# Designing a minibinder against a pneumococcal surface protein

The target is a cell wall surface anchor family protein from Streptococcus pneumoniae, a bacterium best known for causing pneumonia; the sequence shown may be just one domain of it. The binder is a 90-residue minibinder.

Target sequence: MVPKTATSTETKTITRIIHYVDKVTNQNVKEDVVQPVTLSRTKTENKVTGVVTYGEWTTGNWDEVISGKIDKYKDPDIPTVESQEVTSDSSDKEITVRYDRLSTPDKPTPEPGTPKLKLQ

Starting binder sequence: SKYISRFIIYLLKINGFLINGQISKEEFKKELDEAIEKLKNEAPEKKDKAEELRKEFKEALKDDDGDEEDFQKFLKKVFKEKFGIKLNFN

Here is the predicted structure of the unmutated complex.
Amino acid sequence: MVPKTATSTETKTITRIIHYVDKVTNQNVKEDVVQPVTLSRTKTENKVTGVVTYGEWTTGNWDEVISGKIDKYKDPDIPTVESQEVTSDSSDKEITVRYDRLSTPDKPTPEPGTPKLKLQ
Amino acid sequence: SKYISRFIIYLLKINGFLINGQISKEEFKKELDEAIEKLKNEAPEKKDKAEELRKEFKEALKDDDGDEEDFQKFLKKVFKEKFGIKLNFN
């Protein structure tokens, strides 16, 4: 006897990415943090009628991420990227945490126009 | 960069589809190839790393018996080694 229903799981993955950059150069000062969250729901097919029904989507969470101190830098503009609930209506998200360098006195420049930038 | 971020987000979405059985390994490989070519065009300085990534994924997908936990470890390793990215599954 053929089963009257078939049940499977449908998923979607919604991701938050956190970038950590020097606020002047936009160069990375530490590794990006990538937080995927996978939500799921049941999918049930009635094999007799072909009708498909769906259960409710689960919810998830992007856990908080403490930005941390970086040597030679002031505290970041976002000290903690807060925890946030993720639902089926959520979108992928990118957050940039910006660090400003501690000031240091420059040595006198021996000739005008010497570039101070090593930025790419 | 924004191109790396878009690639990673897309890769994680198609990985979710693969694990759930919504796409086949063959379909995943096709999508991965297209995504890698797009990344190479948009960020040519990442060309060599993108090709290394393609090779590592194809090796990882040869094993039909691989489980989800082993593949997550592979993803964490590859993202860290190739892109300097900390991948946190929740």

A caution first: the structures are computed models, and every verdict on binding is calculated from those models, not measured at the bench.

The site is mostly two stretches of target strand. One runs from Thr9 to Ile17 and is rich in threonine. The other runs from Val33 to Thr38 and offers greasy footholds at Val34 and Pro36. Around them sit acidic residues, Glu31, Asp32, Asp92 and Glu94, with Asn61, Trp62 and Asp63 at one edge.

The starting binder meets this surface with its first helix and its C-terminal strand. On the helix, Ile9 rests against target Thr15, Ile17 and Asp92, Leu12 covers Pro36, and Lys13 forms a salt bridge with Asp92. Near the helix's end, Asn20 and Gln22 hydrogen-bond around target Thr9 and Thr11. On the strand, Lys86 and Asn88 pair backbone to backbone with the target, Leu87 covers Val34 and Pro36, and Asn90 reaches the backbone of Asn61.

Each candidate below is built from the best design so far and compared with it. Replacements carry forward only when a candidate takes over that title.

## Asn20Phe and Asn90Arg

Q: Would you expect Asn20Phe plus Asn90Arg to destabilise the binder–target complex?

A: Yes, the complex is likely destabilised, and by a large margin, so the starting design remains the best design so far. Asn20 hydrogen-bonds to the backbone of target Thr9 and lies against Thr11; Phe20 has no steady contact. Gln22 also loses its hydrogen bonds to Thr11. Arg90 looks good on paper, keeping the bond to the Asn61 backbone and adding a salt bridge with target Asp63. A plausible reading is that phenylalanine, which can't hydrogen-bond through its side chain, suits this polar patch poorly, though the pair was only tested together.

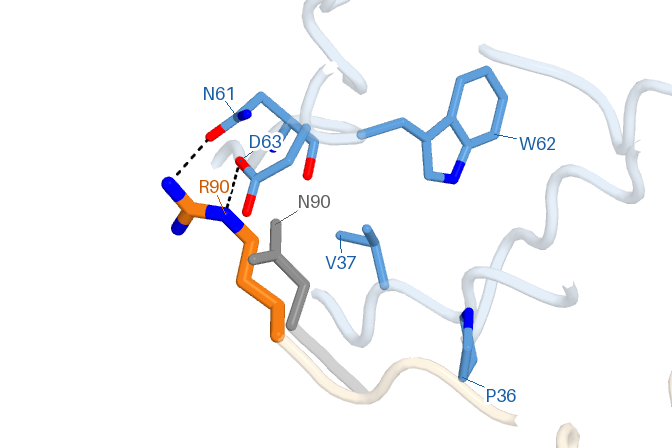
Close-up of Asn90Arg near target residues Pro36, Val37, Asn61, Trp62 and Asp63, with the old side chain in gray, the new one in orange and the target in blue. Dashes in these pictures mark polar contacts in a single prediction; some don't hold up in repeat predictions, and the text doesn't count them.

## Phe17Gln and Leu87Tyr

Q: What does Phe17Gln plus Leu87Tyr do to the strength of the complex?

A: It is predicted to weaken it, so the starting design stays in place. Phe17 only grazes target Thr11, and Gln17 touches nothing steadily. Leu87 matters more to the interface: it covers target Val34 and Pro36, whereas Tyr87 makes only glancing contact with Thr13 and Thr38 in a binder that has moved to a different pose. Tyrosine is larger and carries a polar hydroxyl, which may not fit the greasy spot leucine fills.

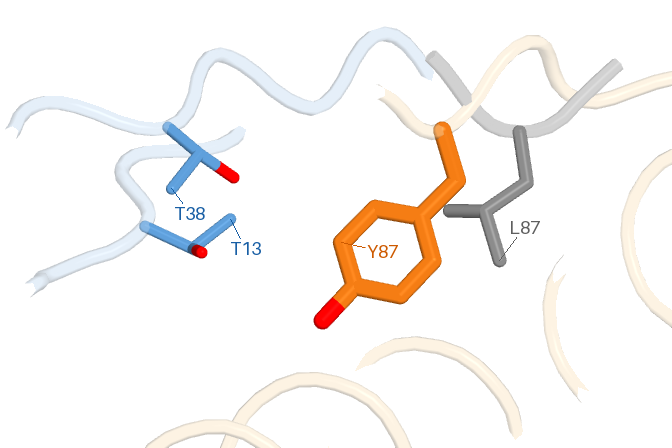
Close-up of Leu87Tyr near target residues Thr13 and Thr38, with the old binder laid onto the new pose.

## Leu12Val, Asn20Glu and Asn90Ser

Q: If we introduced Leu12Val, Asn20Glu and Asn90Ser, should we expect the binder to improve?

A: No, expect a steep decline; nothing is carried forward. In the starting design, Leu12 covers target Pro36, Asn20 bonds to the Thr9 backbone, and Asn90 bonds to the Asn61 backbone. The model can't place this candidate reliably, so there are no new contacts to compare. Valine is smaller than leucine and serine is shorter than asparagine, so reduced reach may contribute, but the three effects can't be separated.

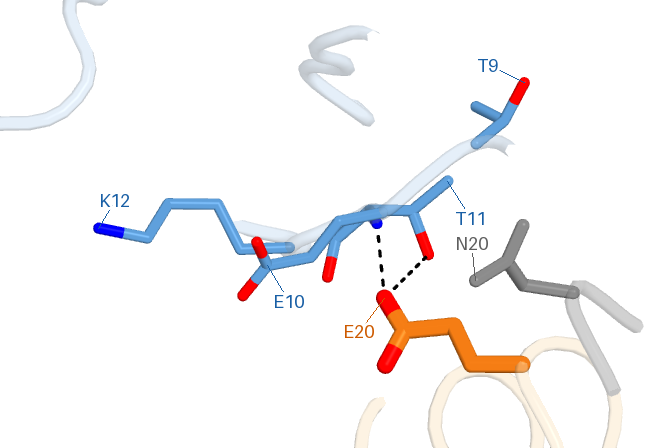
Close-up of Asn20Glu near target residues Thr9, Glu10, Thr11 and Lys12.

## Lys13Arg and Asn90His

Q: True or false: Lys13Arg plus Asn90His strengthens binding to the target.

A: False; binding is predicted to get weaker, and the starting design keeps its title. Lys13 bonds to the backbone of target Thr13 and pairs with Asp92, while Arg13 merely brushes Asp92. His90 gains backbone hydrogen bonds to Thr38, Ser40 and Thr58 and sits against Gly60, but the bond to Asn61 goes and the whole pose shifts. Arginine keeps the positive charge, so charge alone doesn't seem to be enough here; its different size and shape may matter.

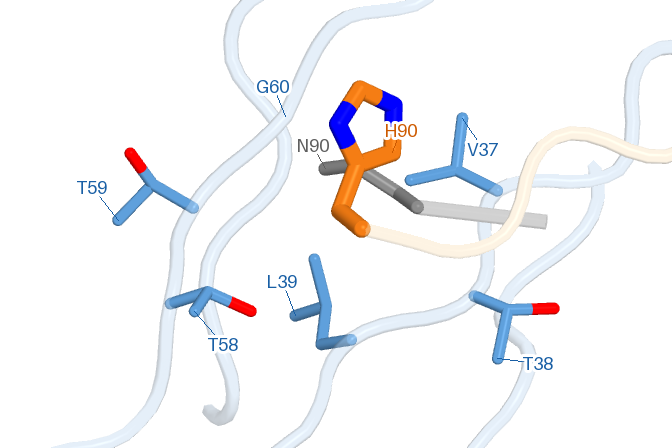
Close-up of Asn90His near target residues Val37, Thr38, Leu39, Thr58, Thr59 and Gly60, with the old binder laid onto the new pose.

## Lys13Leu and Gly84Ala

Q: Tell me whether the Lys13Leu plus Gly84Ala variant gains or loses affinity for the target.

A: It is predicted to lose affinity, heavily, and the starting design is kept. Lys13 supplies the salt bridge with target Asp92 and a hydrogen bond to the Thr13 backbone. Gly84 only skims Glu31 and Asp32. No dependable pose emerges for the candidate. Leucine's uncharged, nonpolar side chain can make neither of lysine's polar contacts, which probably hurts, but Gly84Ala may share the blame.

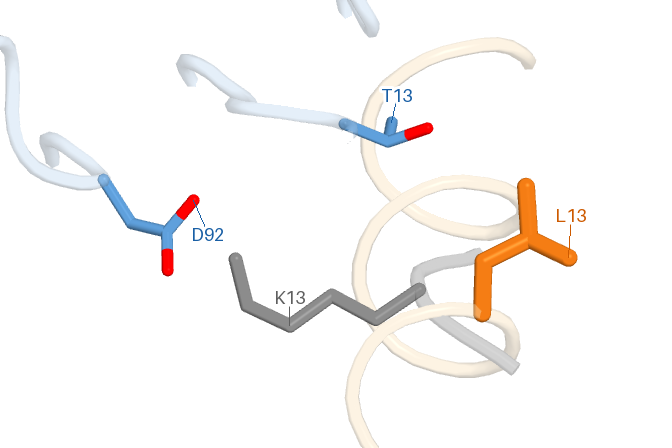
Close-up of Lys13Leu near target residues Thr13 and Asp92, with the variant laid onto the earlier design's pose.

## Asn20Glu and Ile85Leu

Q: Assume Asn20Glu and Ile85Leu were introduced. Is binding to the target predicted to drop?

A: Yes, it's predicted to drop sharply, leaving the starting design in front. Asn20 holds the Thr9 backbone and rests against Thr11, and Ile85 sits against target Val34. The modelled complex is too uncertain to show what replaces those contacts. Since leucine is as greasy as isoleucine, the new negative charge near target Glu10 is a natural suspect, but this pairing doesn't prove it.

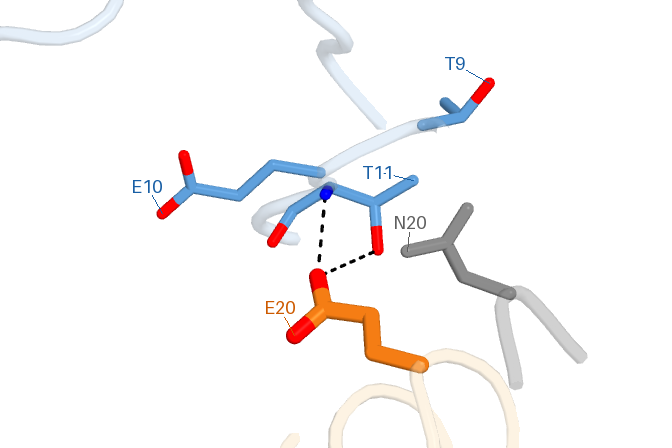
Close-up of Asn20Glu near target residues Thr9, Glu10 and Thr11.

## Lys13Glu and Gly16Met

Q: Would you expect Lys13Glu plus Gly16Met to destabilise the binder–target complex?

A: Yes, the complex is likely destabilised, strongly, and neither replacement is retained. Lys13 is the partner of target Asp92, and Glu13 would set a negative charge against that negative residue. Gly16 lightly touches Thr11 and Thr13, where methionine adds considerable bulk. The candidate has no trustworthy pose. Charge repulsion is the simplest inference, with crowding at position 16 a second possibility.

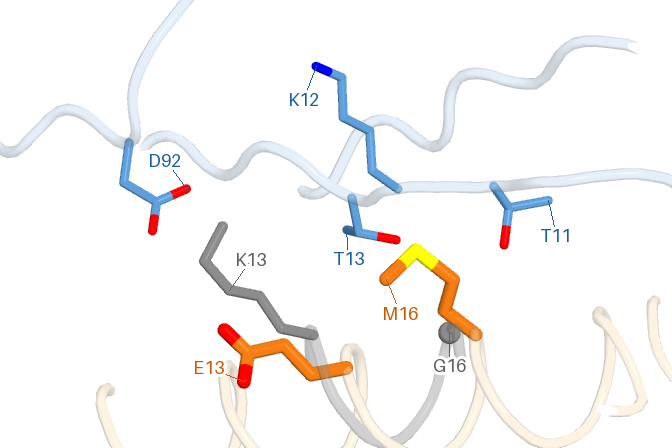
Close-up of Gly16Met and Lys13Glu near target residues Thr11, Lys12, Thr13 and Asp92.

## Ile9Tyr, Lys13Ile and Asn90Tyr

Q: What does the combination of Ile9Tyr, Lys13Ile and Asn90Tyr do to the strength of the complex?

A: It is predicted to weaken it greatly, so the starting design still leads. Three contact points change at once: Ile9 against target Thr15, Ile17 and Asp92; Lys13 with its salt bridge to Asp92; and Asn90 with its bond to the Asn61 backbone. The model finds no convincing arrangement afterwards. Isoleucine can't replace lysine's charge, and two large aromatic rings may crowd the surface, but no single replacement can be singled out.

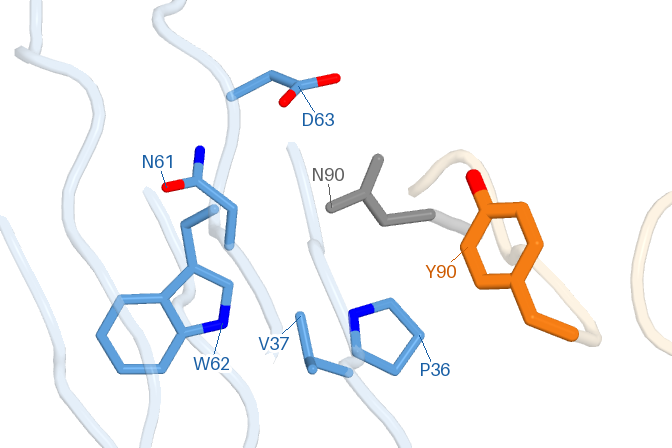
Close-up of Asn90Tyr near target residues Pro36, Val37, Asn61, Trp62 and Asp63, with the variant laid onto the earlier design's pose.

## Leu12Asp and Leu87Ile

Q: If we introduced Leu12Asp and Leu87Ile, should we expect the binder to improve?

A: No, expect a large decline, with the starting design unchanged. Both leucines cover target Pro36, and Leu87 also covers Val34. No reliable pose is predicted for the pair. Leu87Ile keeps the greasy character, while Leu12Asp puts a charge where the binder had a nonpolar side chain, so the aspartate looks the likelier problem. That remains an inference.

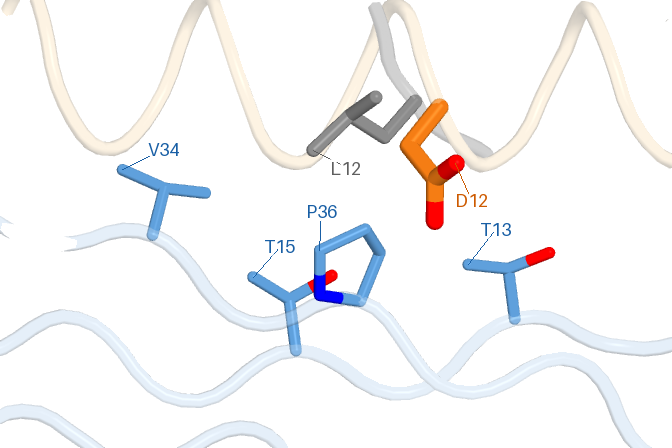
Close-up of Leu12Asp near target residues Thr13, Thr15, Val34 and Pro36, with the variant laid onto the earlier design's pose.

## Ser5Arg and Asn90Phe

Q: True or false: Ser5Arg plus Asn90Phe strengthens binding to the target.

A: False; binding is predicted to get much weaker, and the starting design carries on. Ser5 hydrogen-bonds to target Glu94, a residue whose negative charge should in principle welcome arginine. Asn90 bonds to the Asn61 backbone, which a phenylalanine side chain can't do. The pose is too uncertain to reveal either new contact. Losing that polar group at position 90 is a reasonable explanation, but not an isolated one.

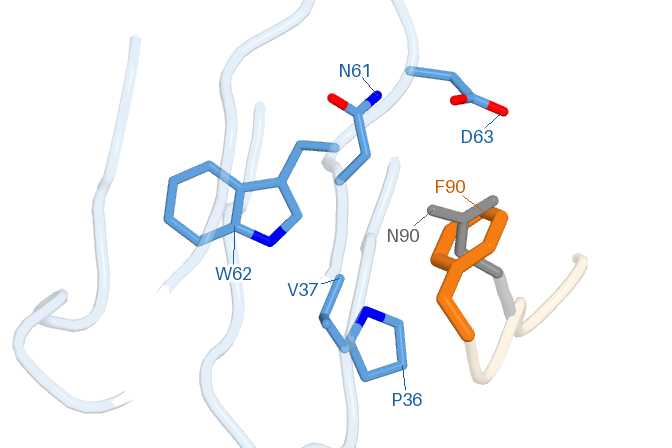
Close-up of Asn90Phe near target residues Pro36, Val37, Asn61, Trp62 and Asp63.

## Phe17Lys, Asn20Ser and Asp70Ser

Q: Tell me whether the variant with Phe17Lys, Asn20Ser and Asp70Ser gains or loses affinity for the target.

A: It is predicted to gain affinity, and it becomes the best design so far, carrying all three replacements forward. The contacts don't explain why. Lys17 grazes target Thr11 just as Phe17 did. Ser20 gives up asparagine's hydrogen bond and only lightly touches Thr9 and Thr11. Position 70 has no steady target contact before or after. What can be said is that a small, polar serine is tolerated at position 20 in this combination.

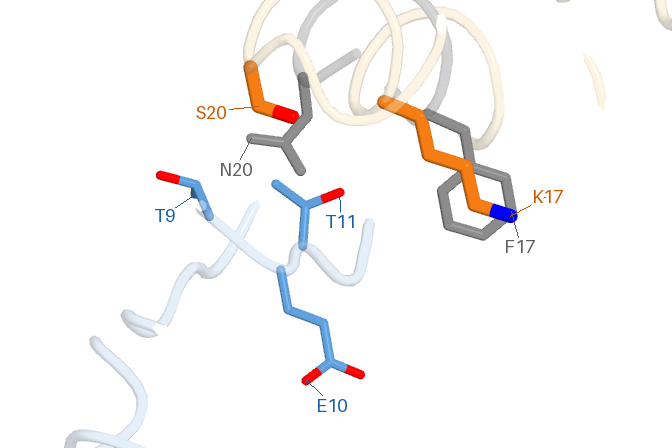
Close-up of Asn20Ser and Phe17Lys near target residues Thr9, Glu10 and Thr11.

## Ser5Arg and Asn88Gln

Q: Assume Ser5Arg and Asn88Gln were introduced. Is binding to the target predicted to drop?

A: No, it's predicted to rise, and both replacements join the best design so far. Ser5's hydrogen bond to target Glu94 becomes a salt bridge from Arg5, a match of opposite charges. Gln88 keeps the backbone pairing with Val34, rests against Val33 and adds a hydrogen bond to Gln35. There is a cost: Ile9 lets go of Ile17 and Asp92, and Lys13 loses its salt bridge with Asp92. The new contacts at positions 5 and 88 may outweigh those losses, though their shares are unknown.

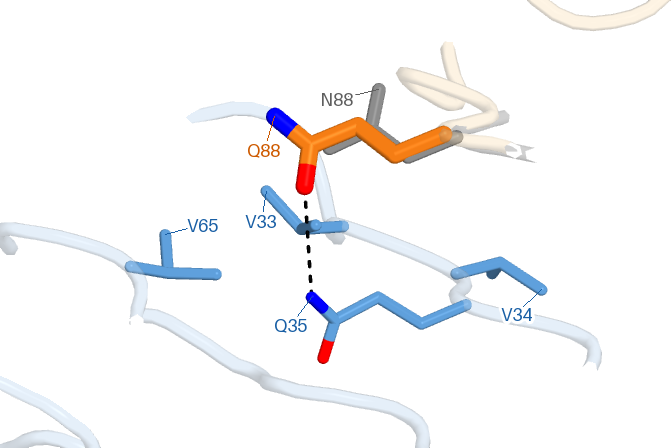
Close-up of Asn88Gln near target residues Val33, Val34, Gln35 and Val65.

## Gln22Glu and Ala43Val

Q: Would you expect Gln22Glu plus Ala43Val to destabilise the binder–target complex?

A: No, the complex is likely stabilised, and this candidate becomes the best design so far with both replacements kept. Glu22 retains nearly everything Gln22 did: it lies against target Thr9 and Glu10 and hydrogen-bonds to Thr11, side chain and backbone alike. Only the packing against Thr11 goes. Position 43 doesn't touch the target in either version. A negative charge beside Glu10 would not look helpful on paper, so the contacts leave the gain unexplained.

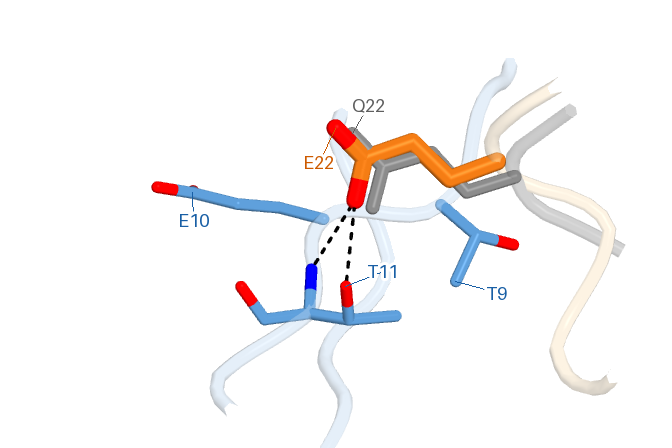
Close-up of Gln22Glu near target residues Thr9, Glu10 and Thr11.

## Lys80Gln and Asn90His

Q: What does Lys80Gln plus Asn90His do to the strength of the complex?

A: Nothing notable is predicted, so the best design so far keeps Lys80 and Asn90. Lys80's salt bridge with target Glu31 becomes a hydrogen bond from Gln80. His90 preserves the bond to the Asn61 backbone, rests against Asn61 and hydrogen-bonds to Asp63, where Asn90 had only been in contact. Both new side chains are polar and still reach their neighbours, which may be why the prediction holds level.

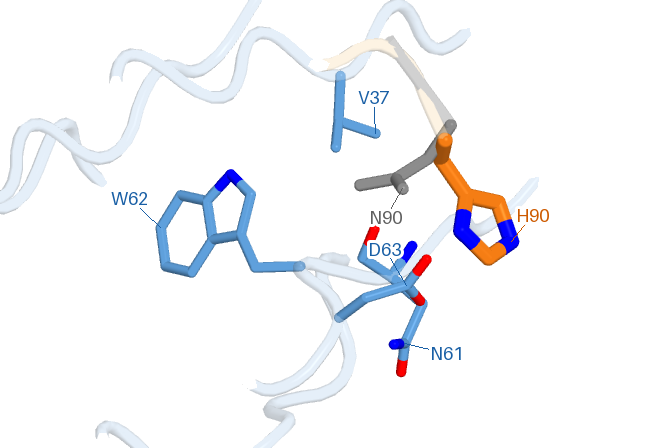
Close-up of Asn90His near target residues Val37, Asn61, Trp62 and Asp63.

## Leu12Phe, Lys80Ser and Ile85His

Q: If we introduced Leu12Phe, Lys80Ser and Ile85His, should we expect the binder to improve?

A: No, expect a severe decline; the best design so far is untouched. Before the change, Leu12 covers target Pro36, Lys80 pairs with Glu31, and Ile85 rests against Asp32 and Val34. Afterwards the model offers no pose worth reading. Serine is too short and uncharged to replace lysine's salt bridge, and histidine is more polar than isoleucine beside Val34. Either could contribute, as could the bulkier Phe12.

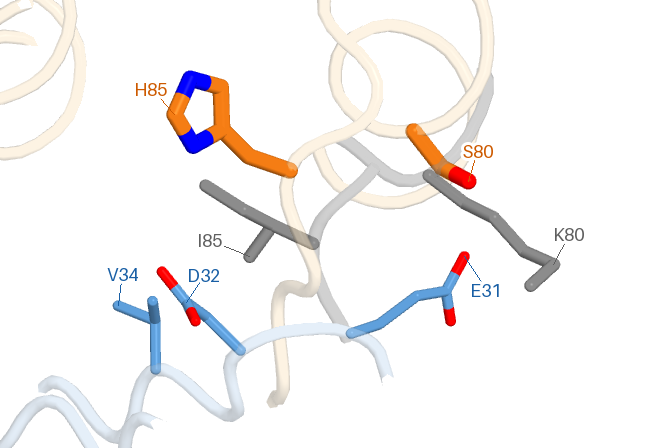
Close-up of Ile85His and Lys80Ser near target residues Glu31, Asp32 and Val34, with the variant laid onto the earlier design's pose.

## Gly16Arg, Lys17Val and Leu87Tyr

Q: True or false: the combination of Gly16Arg, Lys17Val and Leu87Tyr strengthens binding to the target.

A: False; binding is predicted to get far weaker, and none of the three is adopted. Gly16 skims target Thr11, Thr13 and Thr38, Lys17 grazes Thr11, and Leu87 covers Val34 and Pro36. No firm placement is predicted for the candidate. Arginine is far larger than glycine, so crowding where the helix runs close to the target is a fair guess, alongside the poorer match of tyrosine for leucine's greasy spot.

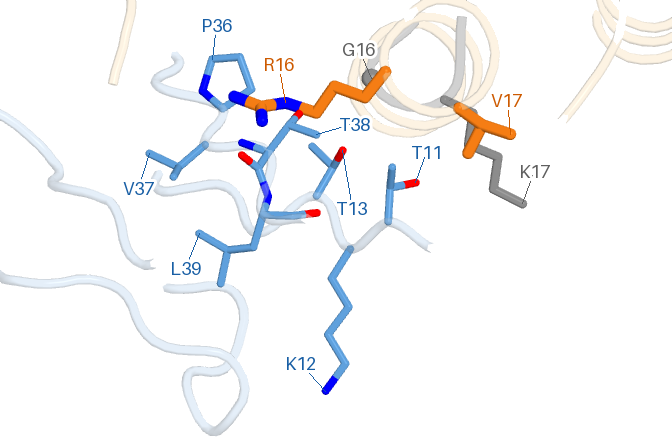
Close-up of Gly16Arg and Lys17Val near target residues Thr11, Lys12, Thr13, Pro36, Val37, Thr38 and Leu39, with the variant laid onto the earlier design's pose.

## Lys17Gln, Glu22Ala and Phe89Met

Q: Tell me whether the variant with Lys17Gln, Glu22Ala and Phe89Met gains or loses affinity for the target.

A: Neither; affinity is predicted to be essentially unchanged, and the best design so far stands. Gln17 settles against target Thr11, and Met89 covers Pro36 as Phe89 did, both being large and nonpolar. Ala22 keeps only Thr9, losing the hydrogen bonds to Thr11. Ile9 also loses Thr15, and Lys13 loses Thr13. That list of losses would suggest a drop, so the contacts don't account for the level result.

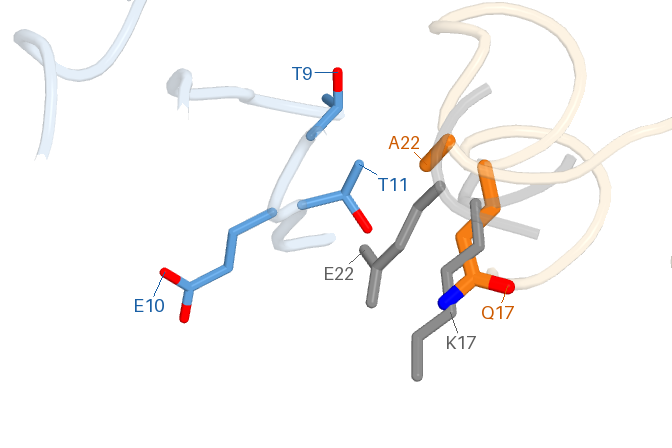
Close-up of Glu22Ala and Lys17Gln near target residues Thr9, Glu10 and Thr11.

## Lys13Val and Lys86His

Q: Assume Lys13Val and Lys86His were introduced. Is binding to the target predicted to drop?

A: No, it's predicted to stay level, and both lysines remain in the best design so far. Val13 still rests against target Thr13 but gives up the hydrogen bond to its backbone. His86 keeps the backbone pairing with Asp32 and Val34 and the contact with Val33. Lys13's salt bridge with Asp92 had already gone when Ser5Arg and Asn88Gln came in, so valine has less to lose here, which may explain the mild result.

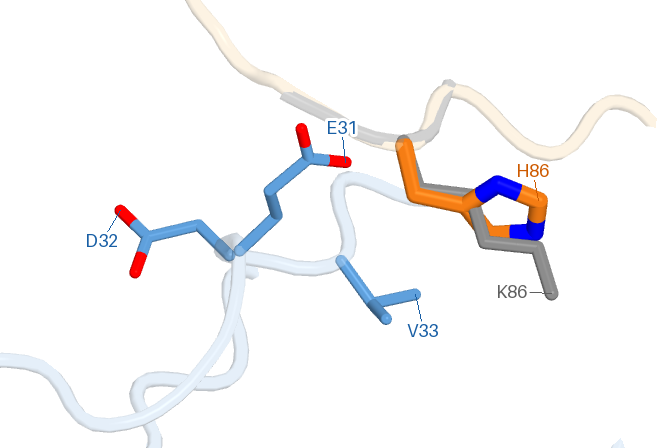
Close-up of Lys86His near target residues Glu31, Asp32 and Val33.

## Gly16Thr, Glu22Asn and Asn90Tyr

Q: Would you expect Gly16Thr, Glu22Asn and Asn90Tyr together to destabilise the binder–target complex?

A: Yes, the complex is likely destabilised, by a wide margin, and the best design so far is retained. Gly16 lightly touches target Thr11, Thr13 and Thr38, Glu22 hydrogen-bonds to Thr11, and Asn90 bonds to the Asn61 backbone while resting against Asp63. The candidate's pose can't be trusted, so the fate of those contacts is unknown. Added bulk at positions 16 and 90 is a plausible cause, but the trio can't be untangled.

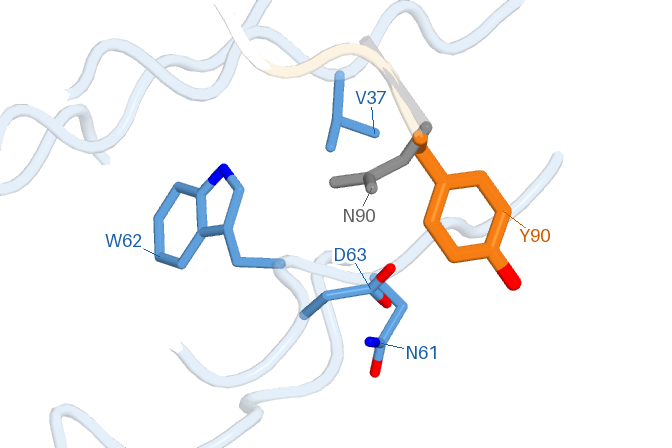
Close-up of Asn90Tyr near target residues Val37, Asn61, Trp62 and Asp63.

## The final design

The overall best is the design that took in Gln22Glu and Ala43Val. It differs from the start by Ser5Arg, Phe17Lys, Asn20Ser, Gln22Glu, Ala43Val, Asp70Ser and Asn88Gln. It is predicted to bind far better than the starting design, through an interface modelled with confidence.

Final binder sequence: SKYIRRFIIYLLKINGKLISGEISKEEFKKELDEAIEKLKNEVPEKKDKAEELRKEFKEALKDDDGDEESFQKFLKKVFKEKFGIKLQFN

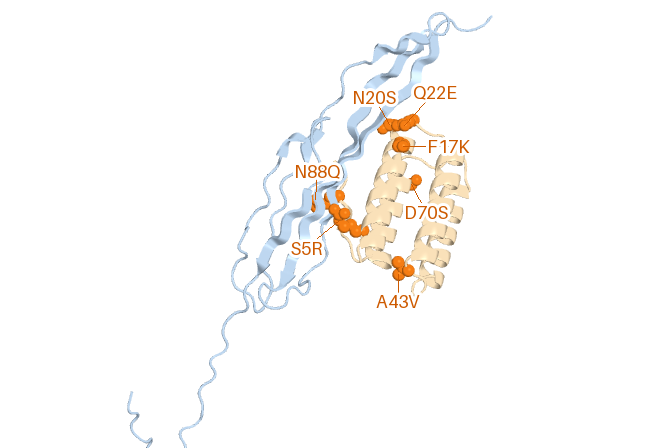
The whole final complex, with the target in pale blue, the binder in pale orange and the side chains that differ from the start as orange spheres.

## What this target wants from a binder

The predictions favor greasy side chains over target Val34 and Pro36. Leucine at binder positions 12 and 87 and isoleucine at 85 do this work, and no candidate that changed any of them did well. Phe89 shares Pro36, and methionine seems acceptable there. Ile9 rests against Thr15; its one replacement, tyrosine, came in a losing combination.

The acidic rim favors positive charge. Arg5 pairs with target Glu94 and Lys80 with Glu31, though glutamine at 80 looks tolerable. Lys13 suits the neighborhood of Thr13 and Asp92: arginine, leucine, isoleucine and glutamate all appeared in declining candidates, while valine held level once the salt bridge to Asp92 was gone.

Along target Thr9 to Thr11, the predictions favor modest polar side chains. Serine works at position 20, where phenylalanine and glutamate sat in losing candidates. Glutamate works at 22, though alanine there held level too. On the strand, Gln88 adds a side-chain bond to Gln35 while the backbone pairing with Val34 continues, and Asn90 holds the Asn61 backbone.

What to avoid is bulk at Gly16, where methionine, arginine and threonine all appeared in steep declines, and large aromatics at position 90. Histidine at 90 is less clear, declining in one pairing and holding level in another. Most replacements were tried in company, so these are leanings rather than rules, and the gains that came with positions 17, 43 and 70 remain unexplained by contacts.